# Side-chain swaps in a minibinder against a Bacillales acetyllysine N-acetyltransferase

How can a small protein grip a surface that mixes oily side chains, charges of both signs and exposed loop backbone? Covering the oily parts is favorable, but polar groups that lose their water need new partners. This site on a protein acetyllysine N-acetyltransferase from Bacillales poses that problem to a 78-residue minibinder.

Target sequence: MNNDWQTIISVGVEGGSITLLGRELQPGEWVFKKSINEINLFDGEDETILSPQPTREVRTLKYPLPDPDEVDSWDRALQLLDRYPWPRLNPHKVHPAFRKKVWGALQKIGKQRKENTFDTFQFNRWVRLCFPGYSIEKVVLSTWLQNSKYTTILTGAGMSTESNIPDFRSKEGWWKNIDPRTVATTEALRNRYDLFHEFYSMRIKGLENCSPHKGHEVLASWEQKGLIQAIATQNVDGFHTAAGSRHVYELHGSIHKFRCDNCSFSSSKELFLTKVACSHCGGKLRTGIVLFGESLPETNWNSSLEHIRKSELVIVIGTSLEVFPASSLPQMTDGRTVYINYEMNDNRPKFDLVIKGKAGEVLQQLEEIL

Starting binder: MKRRIRDLLRLLRIMMRILKRDGDKARYREVKRVYRDFNREFQRNKDSMSEDELRKFKRTVRDKLEKLLKRMKPYPII

Co-folded model of the target and the binder:
């Protein structure tokens, strides 16, 4: 068998919709990679090309092999598929480990379509049996990523939760039952310094046992391979850089930088934590994190905007898009937009592709496809 | 394309709310005028525009929005 296996991908629409290239997929529609450069939709009768114009060679997909003992009926499936113009699936190109399950699912779908009875639960179960650990969205995104000439990533706090950094923005994660938006302010720094200092000291110390996770490493690898060109991040933890990413634009500053609030003289973590006054002017020391009431760093903002404008693909990872103006960046591209997040916020703008999941898990799965 | 234009117009409204809260009356009036002019043109013409015309209109709105976003402060929108 050569290594150009057909990938069978199906759409499970239980409780939601999946949108590809501005088209909302319906129950019973299939998406599959027909060739190295072509992704097709199959609705039970007709094929429609979903990939509008691949400009680069699409790499052969890899997928995990399930238990091979489950393929004992494929010879019968081949006989039946030769008789009927069922889905344009070449059974000789279906990986042996999936053959029995693909045949069983094809029979159920065919029966349900002829009887005008469609069981979304059974269809979603079939998708999981054929493509464990993959979804249509991840396959489409891997294709877009490989074909894009310019890709920018935008990340938020959800990118770092798998490194065990608490998301203190949710009420359940609030420090001392205090809304961090009331302490991460120029007012708190200047008028309530003891509270400001205690809050940021807690955050600095909380990072001491945290490190980048595999998802940060995947993004660094993609940059090295030329698959992505820049990362704009709302995060202040420094984990993109620590994982090896070089073109990182920290929109909200860094927890690893320190300065005097009055004279801007550079300082250190140790001096901040000991709560000493600025050695040059006696002013209050602070982190380099952008506070509510301050402007974003102009250079990082302008660079992020330039990268987004150039991009054919913008991938947003791990942000609820709650903080303006950084939340506006995905809308500034003429390219395709992708949203990867574990929590789904109804107030977000619409994206061309949406993947629900934890950032590190999704990125690792995409790396396996690439 | 119409959805992306509506999303950009929504960003202009968010800017208006922020600028009004901050008391920046000059910028507020500027953004309000920009929003009104773009929204009026969009509502009048959206059903008669081709996809290419919609794409050009979106780019015009985006380019103006980028100029207005310069030096914006962080603001939670939830």
């Amino acid at each position: 068998m050569n290594n150009d296996w057909q990938t069978i991908i199906s759409v499970g629409v239980e409780g939601g919709s999946i949108t590809l290239l501005g088209r909302e997929l319906q129950p019973g529609e299939w998406v599959f990679k027909k060739s190295i450069n072509e992704i097709n939709l199959f609705d039970g009768e007709d094929e429609t090309i979903l990939s509008p114009q691949p400009t680069r060679e699409v790499r052969t997909l890899k997928y995990p092999l399930p238990d091979p003992d489950e393929v004992d009926s494929w010879d019968r499936a081949l006989q039946l598929l030769d008789r009927y113009p069922w889905p344009r699936l070449n059974p000789h190109k279906v990986h042996p480990a999936f053959r029995k399950k693909v045949w069983g699912a094809l029979q159920k779908i065919g029966k349900q379509r002829k009887e005008n009875t469609f069981d979304t639960f059974q269809f979603n179960r079939w998708v999981r049996l054929c493509f464990p650990g993959y979804s249509i969205e991840k396959v489409v995104l891997s294709t877009w990523l490989q074909n894009s000439k310019y890709t920018t990533i935008l990340t938020g706090a959800g990118m770092s939760t798998e490194s065990n950094i608490p998301d203190f923005r949710s009420k359940e994660g609030w420090w001392k039952n205090i809304d961090p938006r009331t302490v991460a302010t120029t007012e708190a720094l200047r008028n309530r310094y003891d509270l400001f200092h205690e809050f940021y000291s807690m955050r600095i110390k909380g990072l001491e046992n945290c490190s980048p996770h595999k998802g940060h490493e995947v993004l660094a690898s993609w940059e090295q391979k030329g698959l992505i060109q820049a990362i704009a991040t709302q995060n202040v933890d420094g984990f993109h850089t620590a994982a090896g990413s070089r073109h990182v634009y920290e929109l909200h500053g860094s927890i690893h930088k320190f300065r005097c609030d009055n004279c801007s003289f550079s300082s250190s973590k140790e001096l901040f934590l000991t709560k000493v006054a600025c050695s040059h002017c006696g002013g209050k020391l602070r982190t380099g994190i952008v506070l509510f009431g301050e402007s974003l760093p102009e250079t990082n903002w302008n660079s992020s905007l330039e990268h987004i404008r150039k991009s054919e693909l913008v991938i947003v990872i791990g942000t609820s898009l709650e903080v303006f103006p950084a939340s506006s960046l995905p809308q500034m591209t003429d390219g395709r937009t992708v949203y990867i997040n574990y929590e789904m916020n109804d107030n977000r703008p619409k994206f061309d592709l949406v993947i629900k999941g934890k950032a590190g898990e999704v990125l690792q799965q995409l790396e396996e496809i690439l | 394309m119409k959805r992306r234009i509506r999303d950009l117009l929504r960003l202009l409204r968010i800017m208006m709310r922020i600028l009004k809260r901050d008391g920046d009356k000059a910028r507020y009036r500027e953004v309000k005028r920009v929003y009104r002019d773009f929204n009026r043109e969009f509502q009048r013409n959206k059903d008669s525009m081709s996809e290419d015309e919609l794409r050009k209109f979106k780019r015009t709105v985006r380019d103006k929005l980028e100029k207005l976003l310069k030096r914006m402060k962080p603001y939670p929108i939830i």

The binder meets the target with helix 1, helix 3 and a C-terminal loop. Each step makes swaps in the working design, the best so far, and is compared with it. All structures and binding outcomes here are computed estimates, with nothing measured.

## I78V

Problem: What does I78V do at the binder's tip?

Solution: The predicted effect is neutral. I78 rests against target E322, while the shorter valine only grazes N347, suggesting that the terminal contact matters little. The working design keeps isoleucine.

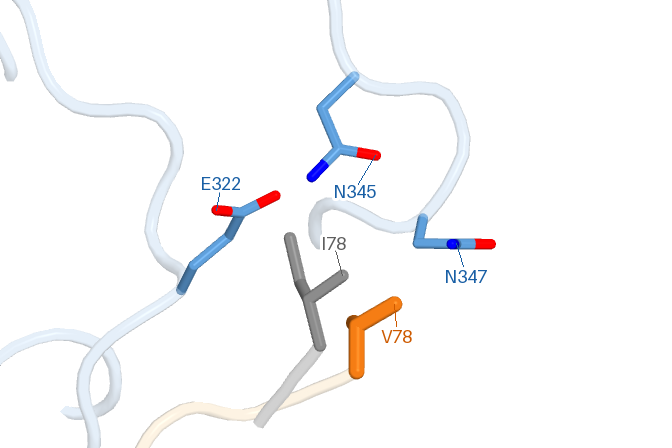
Binder swap I78V near target E322, N345 and N347, with the old side chain gray, the new one orange and target residues blue. These views use one predicted model apiece and draw its polar contacts as dashes; a bond that most other predictions lack is treated as absent in the text.

## D63N/K73R

Problem: How does D63N/K73R fare, spanning helix 3 and the loop?

Solution: The modelled interface deteriorates. Asparagine reduces the salt bridge with target R309 to a hydrogen bond. Arginine gives up lysine's packing on target G293 and E294 and just brushes S295, while binder P74 and P76 lose target F292 and R181, respectively. Either swap could be responsible, and neither is kept.

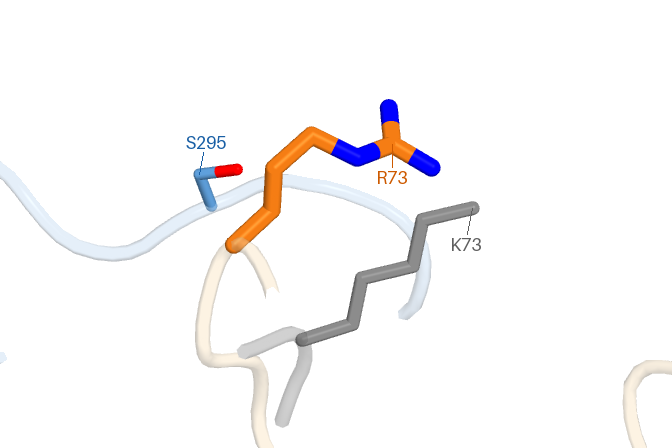
K73R beside target S295, with the old binder laid onto the new pose.

## K58F

Problem: What happens when K58F puts an aromatic ring on helix 3?

Solution: The predicted effect is positive, and F58 joins the working design. Lysine's hydrogen bond to the target T333 backbone and salt bridge with D334 give way to packing on both residues. Binder R62 and L69 gain packing on target R309 and M332, respectively, although R62 and D63 lose polar contacts. Covering this surface may be worth more than ion pairs that compete with water.

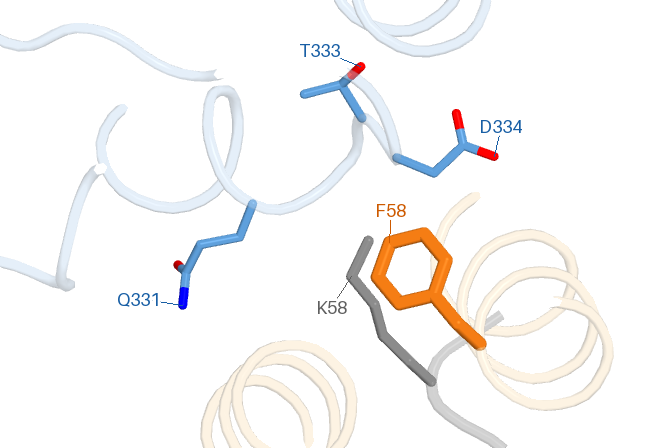
K58F with target Q331, T333 and D334.

## I14F/D63L

Problem: How does I14F/D63L play out across helices 1 and 3?

Solution: The modelled interface holds level. Phenylalanine lies on target F324 as isoleucine does, and L63 makes no steady contact where aspartate now hardly reaches target R309. Binder R55 and R62 gain polar contacts with target D334 and M332, to no net benefit. The working design stays as it is.

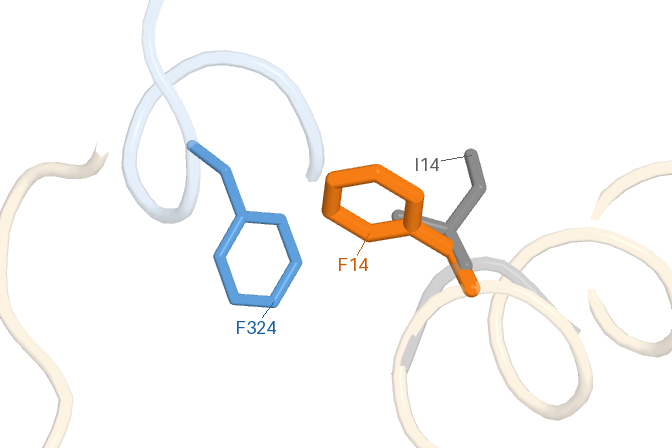
I14F beside target F324.

## L11F/Y75I

Problem: What follows from L11F/Y75I, in helix 1 and the loop?

Solution: The predicted effect is negative, so both swaps are dropped. F11 keeps leucine's contacts with target F324 and S328 but trades Q331 for S327. I75 settles on target G293 and E294, whereas tyrosine skims V323 and F324. Binder L69 loses target M332, though the D63 salt bridge returns. The packing may be displaced, but the blame cannot be divided.

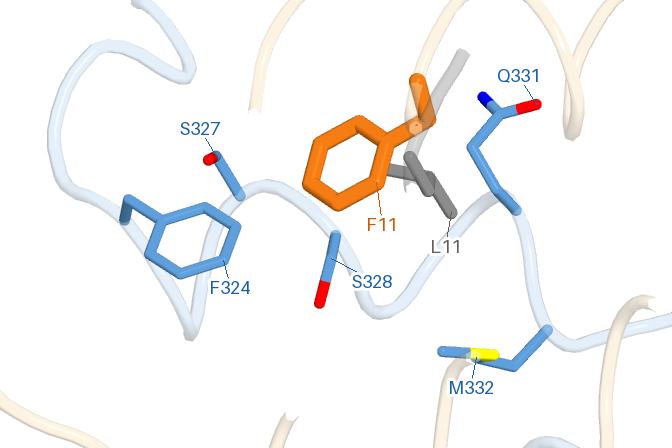
L11F among target F324, S327, S328, Q331 and M332.

## P74V

Problem: How does the binder's loop respond to P74V?

Solution: The modelled interface improves, and the working design takes V74. Proline packs on target L296. Valine keeps that contact, adds F292, and forms backbone hydrogen bonds with G293 and E294. Proline has no backbone NH to donate, so valine probably helps by supplying one while staying hydrophobic.

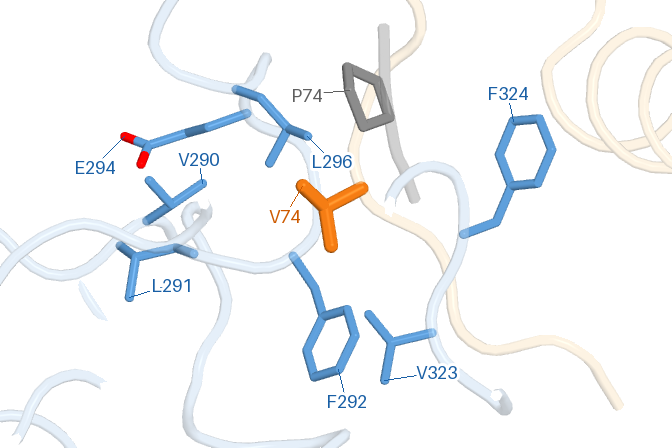
P74V among target V290, L291, F292, E294, L296, V323 and F324, with the old binder laid onto the new pose.

## K73G

Problem: What does K73G, which removes a loop side chain, do?

Solution: Its predicted effect is negative. Lysine lies along target G293 and E294, while glycine makes only glancing contact with E294, S295, F324 and P325. Lost packing and a floppier backbone are both plausible costs. K73 stays.

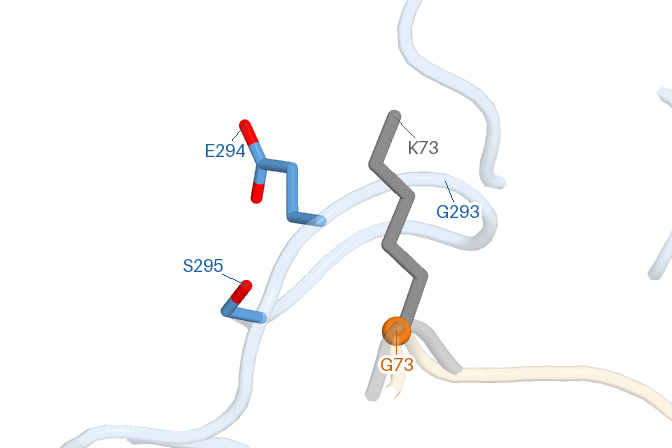
K73G with target G293, E294 and S295.

## L65F/E66R

Problem: How do the helix 3 neighbors L65F/E66R fare together?

Solution: The modelled interface deteriorates sharply, and the pair is discarded. F65 extends leucine's contact with target M332 to F324 and S328. Glutamate packs on target L305 and forms a salt bridge with R309, whereas R66 lies against M332 and the like-charged R309. Helix 1 also changes partners, with binder R3 losing its bonds to target K350 and D352, and R4 its bond to G335. Repulsion, crowding or both could be at work.

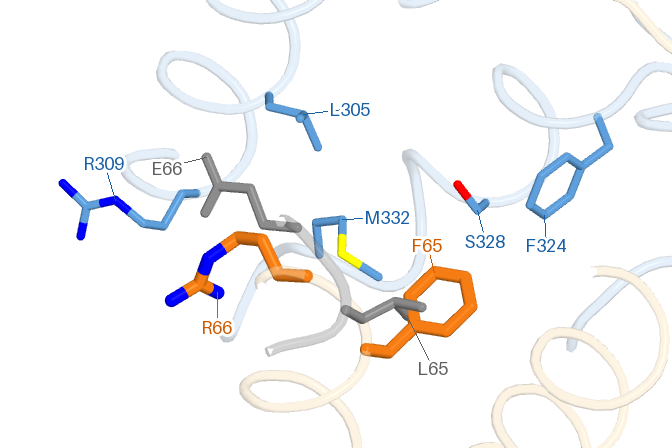
L65F and E66R with target L305, R309, F324, S328 and M332.

## R4K/Y75Q

Problem: What comes of R4K/Y75Q, near opposite ends of the binder?

Solution: The predicted effect is negligible. K4 retains arginine's hydrogen bond to target G335 and salt bridge with D352, exchanging the T333 bond for packing on D334. Q75 keeps tyrosine's backbone bond with target F324, which needs no particular side chain. Neither swap is carried forward.

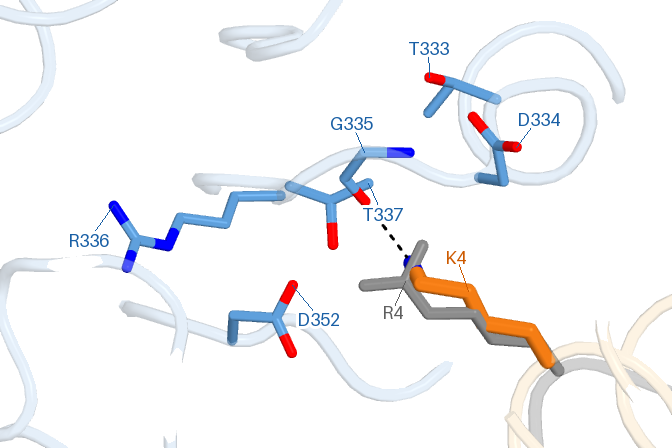
R4K beside target T333, D334, G335, R336, T337 and D352.

## I78L

Problem: Does the isomer swap I78L matter at the C-terminus?

Solution: The modelled interface is essentially unchanged. Isoleucine now has no steady target contact, and leucine merely skims target R181. As with valine, the tip seems to contribute little, and I78 remains.

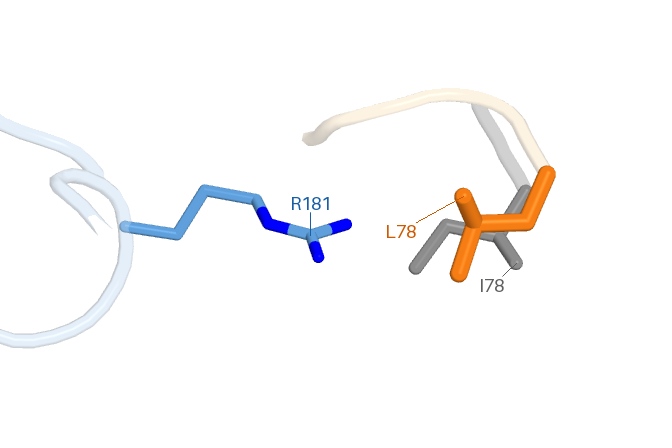
I78L near target R181.

## R4Y/L8E

Problem: What does R4Y/L8E do to helix 1?

Solution: The predicted effect is strongly negative, and the variant is set aside. Its placement is too uncertain to describe new contacts. In the working design, R4 bonds to the target's T333 and G335 backbone and pairs with D352, while L8 packs on Q331. Removing a positive charge and adding a negative one near this acidic region may be costly, but neither swap is isolated.

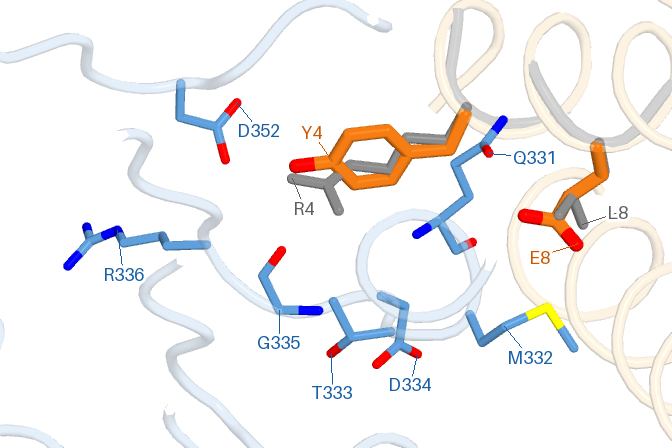
R4Y and L8E laid onto the earlier design's pose, with target Q331 through R336 and D352.

## M15A

Problem: How does trimming helix 1 with M15A turn out?

Solution: The predicted effect is about nil. Methionine packs on target F324, which alanine scarcely reaches, and binder D7 loses a hydrogen bond to target Q331. Other binder residues around F324 may cover the ring well enough. The working design retains M15.

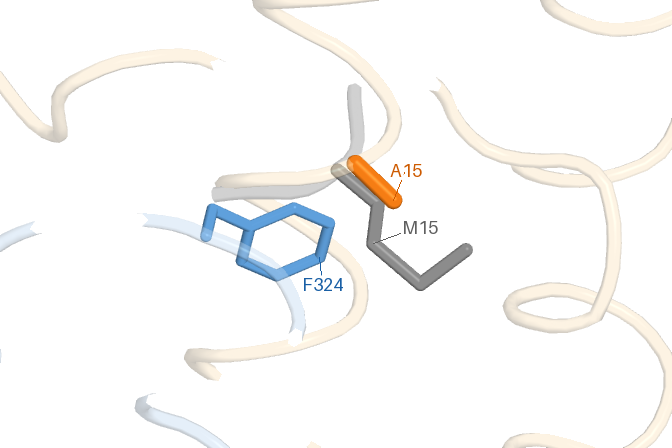
M15A beside target F324.

## R4K

Problem: What does R4K do alone in helix 1?

Solution: The modelled interface stays about the same. Lysine keeps the hydrogen bond to target G335 and packs on D334, but lacks arginine's T333 bond and, this time, the D352 salt bridge. Positive charge here may matter more than an exact pairing. R4 is retained.

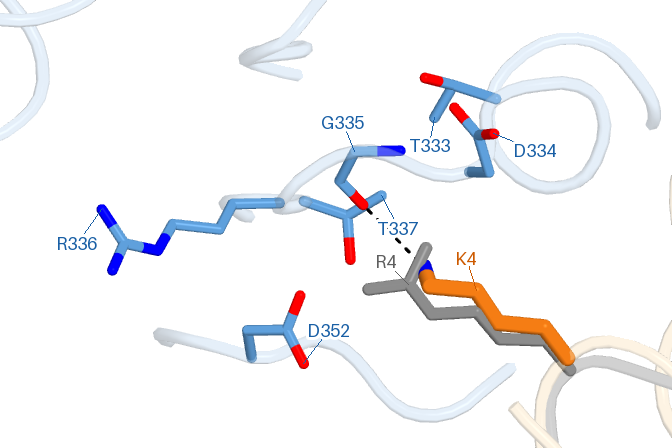
R4K with target T333, D334, G335, R336, T337 and D352.

## L8K/K73H

Problem: Where does L8K/K73H, in helix 1 and the loop, lead?

Solution: The modelled interface deteriorates. K8 keeps leucine's packing on target Q331 and adds a hydrogen bond to its backbone. H73 keeps lysine's contacts, reaches target S295 and bonds to the G293 backbone. Binder D7 loses its Q331 bond, but D63 and L69 gain contacts, so the contacts do not readily explain the decline. Neither swap is kept.

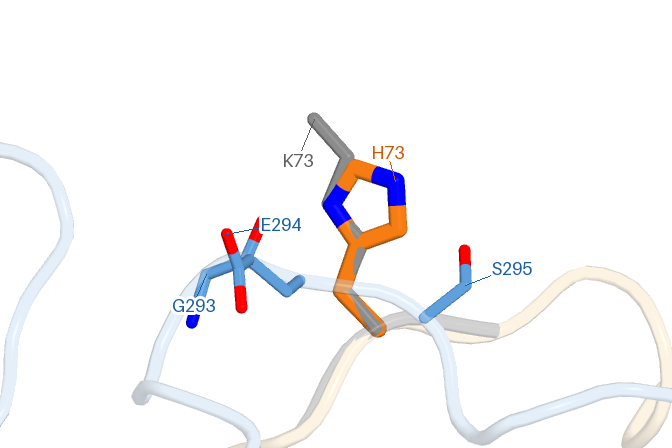
K73H with target G293, E294 and S295.

## L69M/Y75S

Problem: What is the result of L69M/Y75S, in helix 3 and the loop?

Solution: The predicted effect is positive, and both swaps enter the working design. M69 keeps leucine's packing on target W301 and F324 while trading M332 for P325. S75 preserves the backbone bond with target F324. Flexible methionine may fit this hydrophobic patch better, or the smaller serine may ease the loop, but neither can be credited alone.

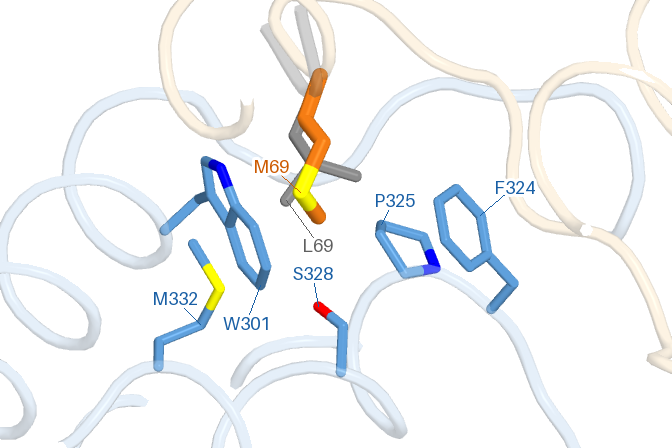
L69M among target W301, F324, P325, S328 and M332.

## What this target wants from a binder

The best design carries K58F/L69M/P74V/Y75S. Its modelled interface is confident and greatly improved over the start.

Final binder: MKRRIRDLLRLLRIMMRILKRDGDKARYREVKRVYRDFNREFQRNKDSMSEDELRKFFRTVRDKLEKLMKRMKVSPII

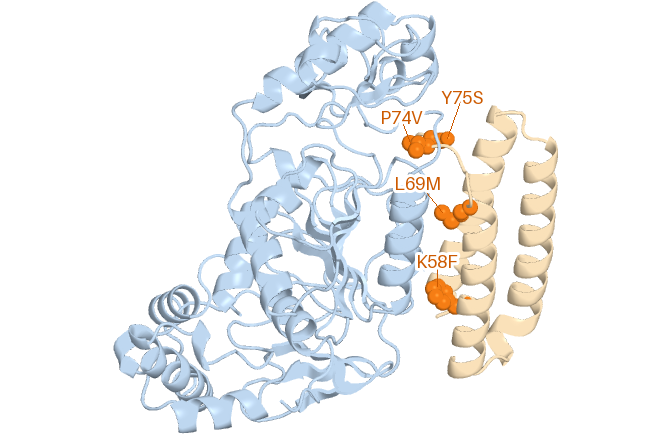
The final complex, with the target pale blue, the binder pale orange and side chains that differ from the start as orange spheres.

The predictions favor hydrophobic cover for target F324, W301 and M332, supplied by binder I14, I18, L65, M69, M72 and I77, with L8 and L11 on neighboring Q331. They also favor phenylalanine at binder position 58, against target T333 and D334.

Along the binder's loop, backbone pairing at 74, 75 and 77 holds the modelled interface together. Position 74 does better with valine, which is hydrophobic and offers an NH, while 73 does best with lysine among the residues tried. Serine at 75 is favored in combination with M69. On helix 1, arginine or lysine at 4 suits the region around target D352. Positions 15 and 78 tolerate the modest aliphatic swaps tried.

The predictions argue against glycine at 73 and most strongly against R4Y/L8E and L65F/E66R, pairs that bring like charges toward the target's own along with new aromatic bulk. D63N/K73R, L11F/Y75I and L8K/K73H are also disfavored, though only as pairs.